Mutations in a nanobody directed at a Pseudomonas DUF3887 domain-containing protein

Target, the DUF3887 domain-containing protein: MKLAVGVTCAMLLAMTSLARAEHLEGQVREAIEAAMQGECSEVLSTMVKASCEGQIDRMTQALSQLGPLASVEFKGNEDTPSGSAEVYQATHANGKMLWLAIKAPSGKLSMFWSPGPQ

Starting nanobody (numbered sequentially along the chain): EVQLVESGGGLVQPGGSLRLSCAASGFTFSDYAMAWFRQAPGKEREFVAESLTSDNTKYGASVVGRFTMSRDDSKNTVYLQMNSLRAEDTAVYYCAAPDKRLFFGPYVYWGQGTLVTVSS

Predicted structure:
Amino acid sequence: MKLAVGVTCAMLLAMTSLARAEHLEGQVREAIEAAMQGECSEVLSTMVKASCEGQIDRMTQALSQLGPLASVEFKGNEDTPSGSAEVYQATHANGKMLWLAIKAPSGKLSMFWSPGPQ
Amino acid sequence: EVQLVESGGGLVQPGGSLRLSCAASGFTFSDYAMAWFRQAPGKEREFVAESLTSDNTKYGASVVGRFTMSRDDSKNTVYLQMNSLRAEDTAVYYCAAPDKRLFFGPYVYWGQGTLVTVSS
């Protein structure tokens, strides 16, 4: 993506890439991997972590059936009552799962939930 | 309309016991996991317990071994038996249920809460 005519240095292209590179793939991957181990990641905000603690056993069971996590891919945004959520597709050895995530100003995920396997 | 109504809160001495109830209406109760949360003054809401079925219950680390959750699907009611109460158990206790359309997601149904005070 170009910013302005005649400016093409890596720094200006990096500014466009930085906006996209601030997507939450790493945090989403970390939260999924922790859930596969039966743990609610520290990347989750307090309330999301509390919700995770209540639901973690059934989440871990479902994720274990999907097998190892191969990739997490940004798929776009979805409007929610809590704001515009980023949608990620997690691809596992035996299936795929969508995740919705929102990053709070604290840097933690204020939303992290899934409609389930695809 | 979904309603969750907690009862059984009150004032109790440290080391004492209380039993909370949450009556639910407006949904097919047996289809829903039911949970207890609490919120102490000045703190964020904390997970206490969740029952998926009468035989499948998970507890928060701060209450495991002291609190017992049970459910009676025939009465659309969940219970929280709180034993060996401590001052730090003082909070408003909330009954909650998740959105069953989501595999993993927020608790979207909440009661008004019942206050438990453990006085030292």

All structures and effects here are predicted, and none rests on measurement.

1. R101A+G105Y alters the binder's CDR3, where Arg101 grazes target Pro115 and the Gly105 backbone hydrogen-bonds to target Gln55. Under this variant, interaction is predicted to be disfavoured relative to the starting design, which remains the running best. No reliable binding arrangement emerges. Position 105 may lack room for a side chain, although either mutation could be responsible.

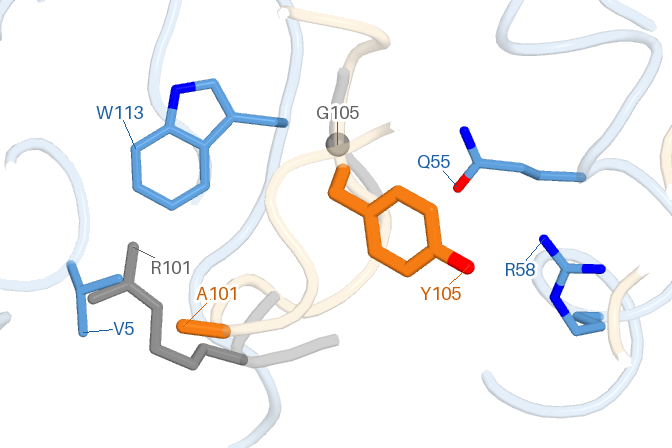
R101A+G105Y near target Gln55, Arg58 and Trp113, with old side chains gray, new ones orange and target residues blue. The close-ups each come from a single predicted structure, whose polar contacts are dashed; a bond that most other predictions lack is treated as absent in the text.

2. E50Y replaces a CDR2 glutamate that lies against target Gly54 and forms a salt bridge with target Arg58. All told, the variant is predicted to bind much more weakly and is dropped. Its placement is uncertain. Tyrosine removes the charge pairing and may be too bulky beside the target helix.

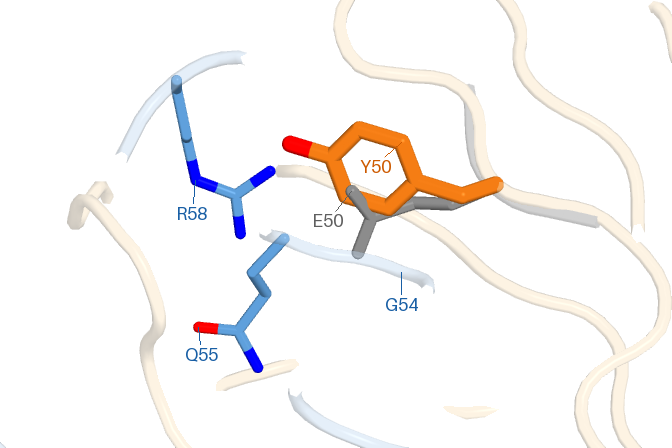
E50Y laid onto the earlier design's pose, with target Gly54, Gln55 and Arg58.

3. F104L changes a CDR3 residue nestled between the target's helical Cys52, Gln55 and Met59 and its strand residues Trp99, Phe112 and Trp113, with a backbone hydrogen bond to Ser114. This candidate is expected to bind less tightly than the running best and is discarded. The model cannot place it with confidence. Leucine probably fills this largely hydrophobic pocket less well than a flat ring.

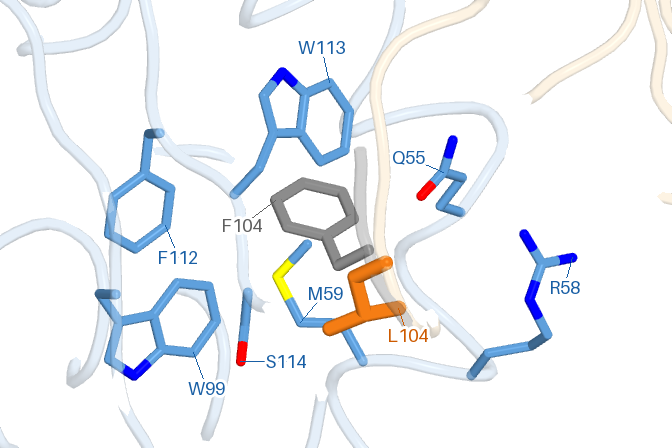
F104L among target Gln55, Met59, Trp99, Phe112 and Trp113.

4. F103Y+G105P alters Gly105, the partner of target Gln55, and Phe103, which contacts target Met59, Ala62, Met97 and Gly116 and pairs its backbone with Ser114. Owing to these mutations, the modelled complex weakens sharply, and neither is kept. No dependable structure results. Proline restricts the backbone and lacks an amide hydrogen, while tyrosine brings a hydroxyl to a nonpolar patch; either could be harmful.

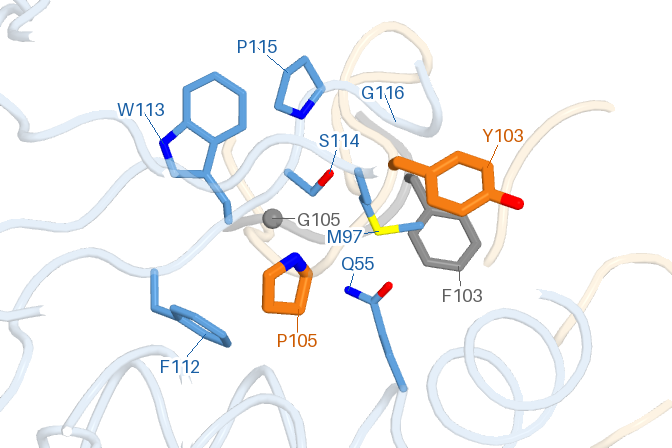
F103Y+G105P with target Gln55, Met97 and Ser114.

5. F104Y adds a hydroxyl to the binder ring lodged among target Met59, Trp99 and Phe112. Interaction is predicted to be disfavoured, so Phe104 stays. The binding arrangement is unresolved, but aromatic character alone appears insufficient: the pocket may offer the hydroxyl neither space nor a partner.

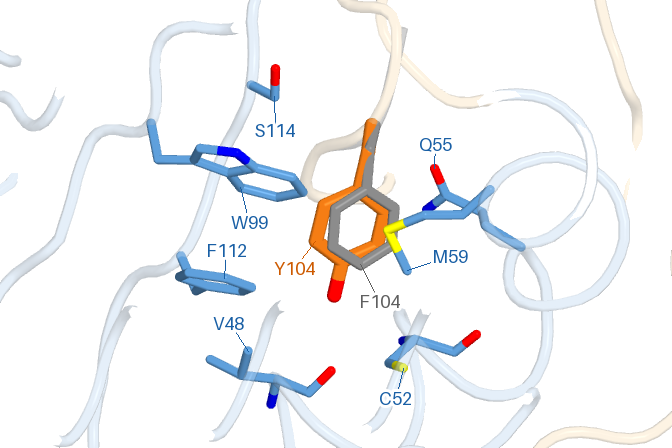
F104Y with target Val48, Cys52, Met59, Trp99 and Phe112.

6. P106E+Y107I replaces CDR3 Pro106, which rests on target Trp113, and Tyr107, which lies against target Ser51 and Gln55. Overall, the variant is computed to bind far more weakly and is set aside. It has no trustworthy placement. Exchanging a rigid, nonpolar proline for a flexible acid may disturb the loop, though the two effects cannot be separated.

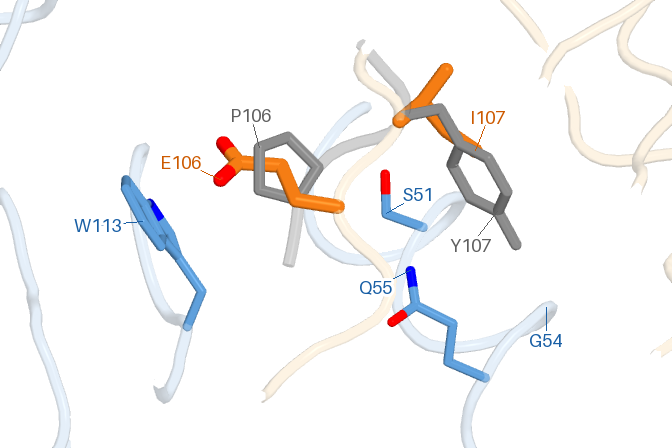
P106E+Y107I laid onto the earlier design's pose, with target Ser51, Gln55 and Trp113.

7. L52W+F103I changes CDR2 Leu52, which touches target Arg58, and Phe103, on the patch around target Met97. This candidate is predicted to bind more tightly than the running best and replaces it. Trp52 still meets Arg58, plausibly giving the arginine a broad aromatic face to lie on. Ile103 keeps Ala62, Met97, Gly116 and the Ser114 backbone bond, loses Met59, and adds contact with Ser114 and Pro115. Neither mutation can be credited alone.

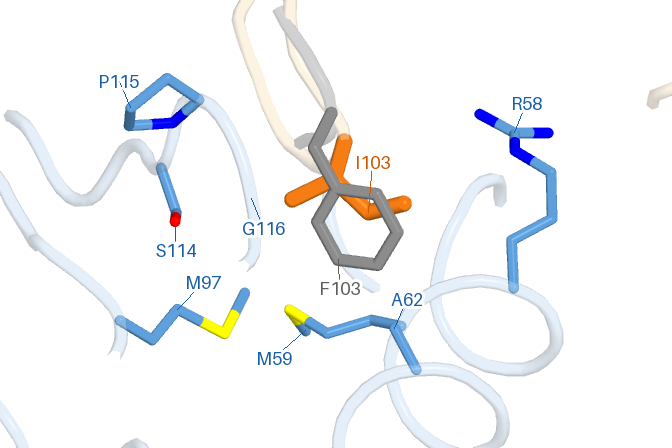
F103I with target Ala62, Met97, Ser114, Pro115 and Gly116.

8. P98L+F104M alters CDR3 Pro98, which skims target Gln55, and the pocket residue Phe104. With these mutations the predicted complex weakens, and both are dropped. Leu98 meets Gln55 more fully, and Met104 reaches target Val48, Trp99 and Trp113. However, the Met104 backbone bonds to Gln55 in place of Ser114, and binder Ile103 leaves target Ala62 and Gly116. This suggests a shifted loop, which the added contacts do not offset.

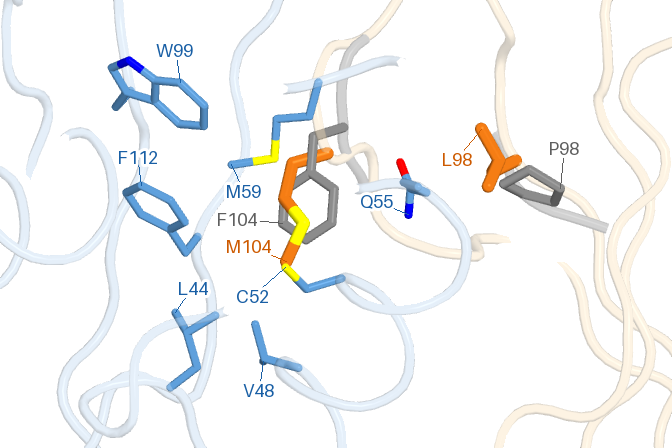
P98L+F104M with target Val48, Gln55, Met59, Trp99 and Phe112.

9. L102P replaces a CDR3 leucine lying along target Trp113, Ser114 and Pro115. Under this variant, interaction is expected to be disfavoured, and the running best stands. Pro102 retains only Trp113. The lost packing probably outweighs a new contact between binder Arg45 and target Met47.

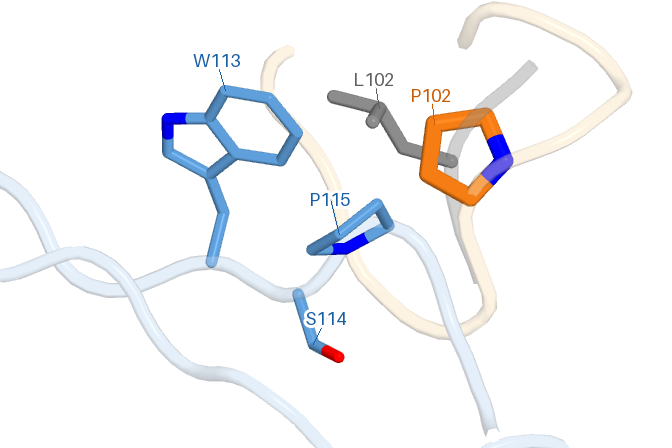
L102P beside target Trp113, Ser114 and Pro115.

10. P98R puts a long, charged side chain where the binder's proline only brushes target Gln55. All told, the variant is predicted to bind more strongly and becomes the running best. Arg98 lies against Gln55, and framework Phe37, Arg45 and Phe47 gain contact with target Ser51, Met47 and Ala50, respectively. Closer seating on the helix may explain the gain, which comes despite Arg98 nearing the like-charged target Arg58. Binder Glu50 also loses its salt bridge, Ile103 its backbone bond to target Ser114, and Leu102 its packing there.

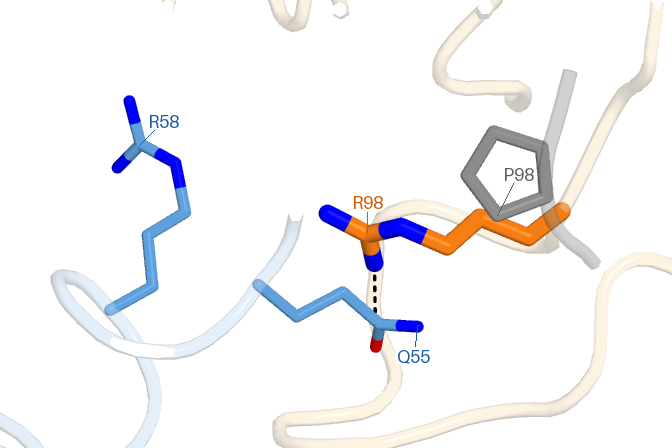
P98R beside target Gln55 and Arg58.

11. G105I places a branched side chain on the binder glycine whose backbone bonds to target Gln55. The candidate is predicted to bind far less tightly than the running best and is rejected. No credible arrangement is found. Together with candidates 1 and 4, this suggests that the loop needs glycine's small size or backbone freedom here.

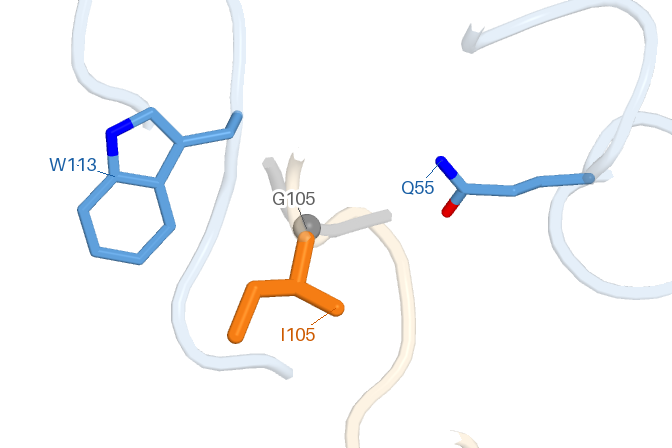
G105I near target Gln55 and Trp113.

12. L102P is now made alongside Arg98, where binder Leu102 only lightly touches target Trp113, Ser114 and Pro115. Owing to L102P, the modelled complex strengthens, and the mutation is carried forward. Pro102 itself makes little contact, but binder Ile103 regains its Ser114 backbone bond and touches target Gly116, while Phe104 reaches target Val48. Unlike in candidate 9, leucine has little packing to lose, and proline may hold its neighbours in a useful conformation.

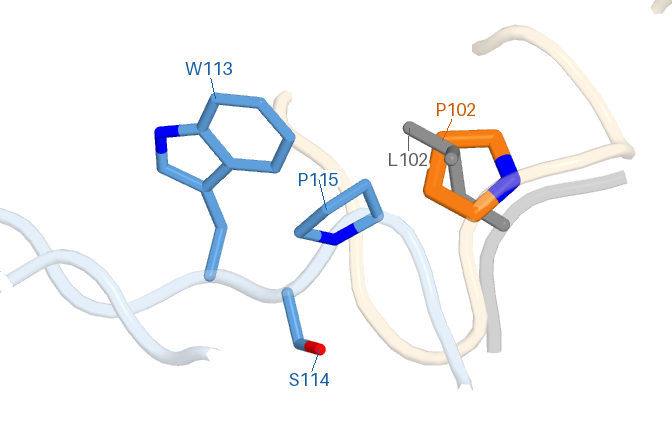
L102P with target Trp113, Ser114 and Pro115.

13. E50H+F104I changes binder Glu50, now only just in reach of target Gly54 and Gln55, and the pocket-filling Phe104. Interaction is predicted to be strongly disfavoured, and neither mutation is kept. The pose is uncertain. With the Glu50 salt bridge already gone, an underfilled pocket or a crowded ring at position 50 is the likelier cause.

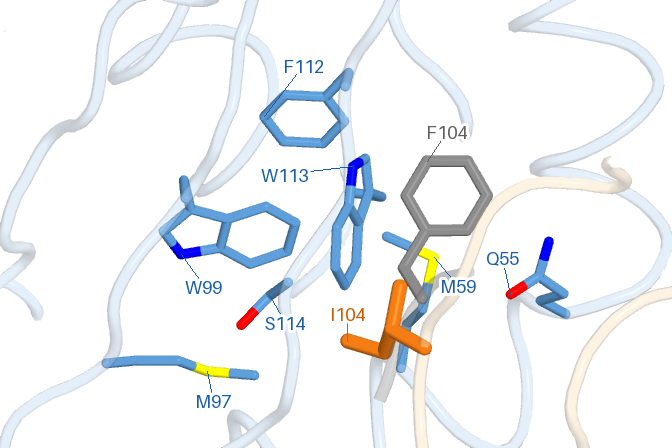
F104I among target Met59, Trp99, Phe112 and Trp113.

14. Y107M replaces the binder tyrosine resting on target Ser51. On balance, the variant is predicted to bind about equally well, and Tyr107 is retained. Met107 only skims Ser51 and Gln55, while binder Glu50 settles against target Gly54. The ring therefore seems to contribute little that is essential.

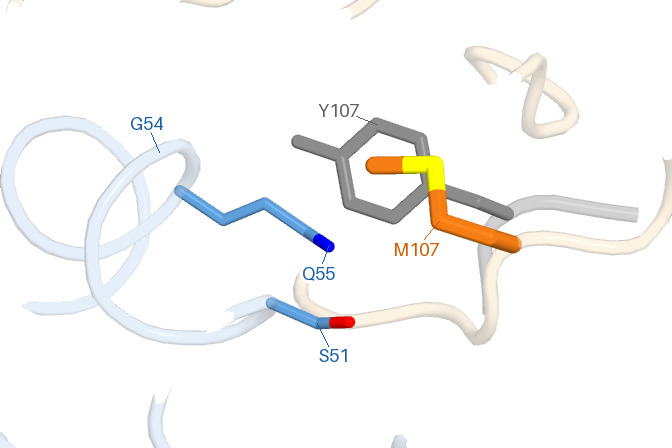
Y107M with target Ser51, Gly54 and Gln55.

15. I103Y changes the binder residue that touches target Met59, Ala62, Met97 and Gly116 and pairs with the Ser114 backbone. This candidate is expected to bind much less tightly than the running best and is discarded. Tyr103 keeps most of these contacts and reaches target Pro117, but neighbouring Phe104 loses target Val48, Ser51 and its own Ser114 backbone bond. The longer side chain appears to push Phe104 out of position, consistent with candidate 4.

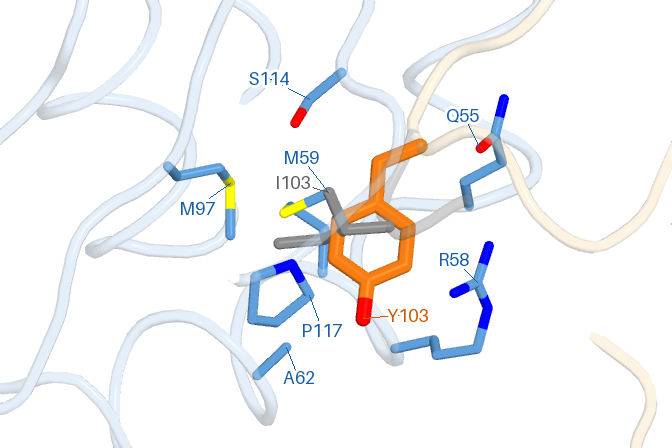
I103Y with target Met59, Ala62, Met97, Ser114 and Pro117.

16. F104L is made with binder Phe104 now spanning the pocket from target Val48 to Trp99 and Trp113. With F104L, the predicted complex weakens greatly, so phenylalanine stays. Leu104 misses Val48 and Trp99, and its backbone bonds to Gln55 instead of Ser114. Binder Ile103 also loses target Ala62 and Gly116. The ring probably both fills the pocket and aligns the loop.

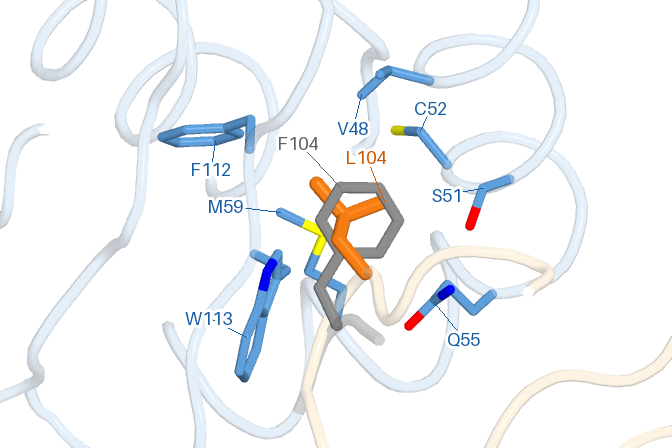
F104L with target Val48, Gln55, Met59, Phe112 and Trp113.

17. N56S shortens a CDR2 residue that hydrogen-bonds to target Arg58. Interaction is predicted to be essentially unaffected, and Asn56 is kept. Ser56 preserves that bond, suggesting that either small polar residue serves. A hydrogen bond between binder Arg98 and target Gln55 disappears at no evident cost.

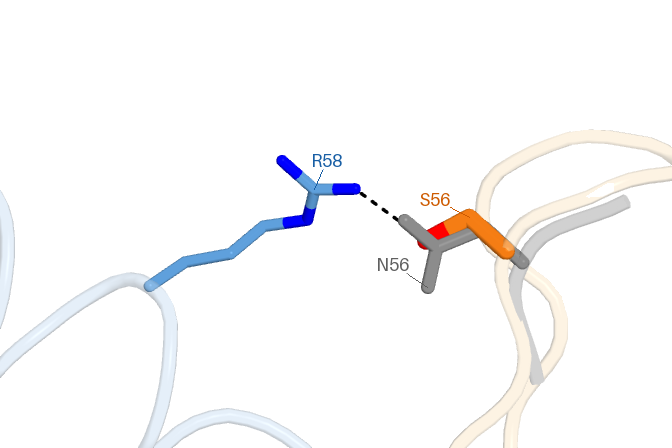
N56S beside target Arg58.

The best design overall is candidate 12, carrying L52W+P98R+L102P+F103I. It has a confidently modelled interface and is predicted to bind far more strongly than the starting nanobody.

Final sequence: EVQLVESGGGLVQPGGSLRLSCAASGFTFSDYAMAWFRQAPGKEREFVAESWTSDNTKYGASVVGRFTMSRDDSKNTVYLQMNSLRAEDTAVYYCAARDKRPIFGPYVYWGQGTLVTVSS

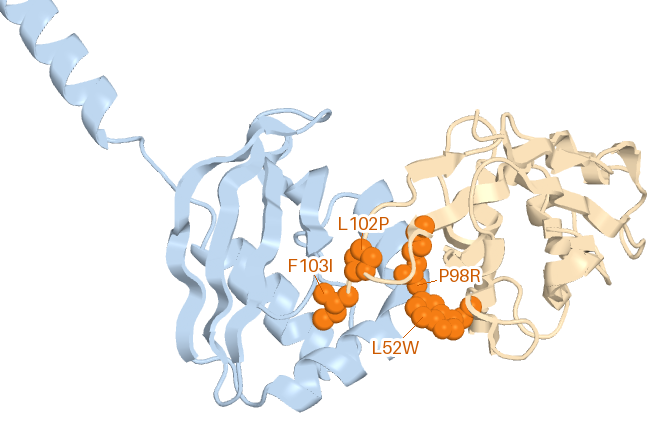
The final complex, with the target pale blue, the binder pale orange and the side chains that differ from the start as orange spheres.

For this target, the predictions favor a CDR3 that seats Phe104 in the hydrophobic pocket between helix and strands and pairs the backbone of residues 103 and 104 with target Ser114. Around this anchor they favor a compact hydrophobic residue such as isoleucine at 103, glycine at 105 and, less certainly, proline at 106 against target Trp113. Arg98 suits target Gln55, and Pro102 helps only in the design that already has Arg98.

Target Arg58 is met by an aromatic residue at binder position 52, never tested alone, and a small polar one at 56. Binder Lys58 pairs with target Asp57, while framework Phe37, Glu44, Arg45, Phe47 and Trp110 cover the helical surface from target Thr46 to Gly54; these positions are not varied. Position 107 tolerates methionine. The predictions argue against aliphatic residues or tyrosine at 104, tyrosine at 103, rings at 50, and replacing Gly105.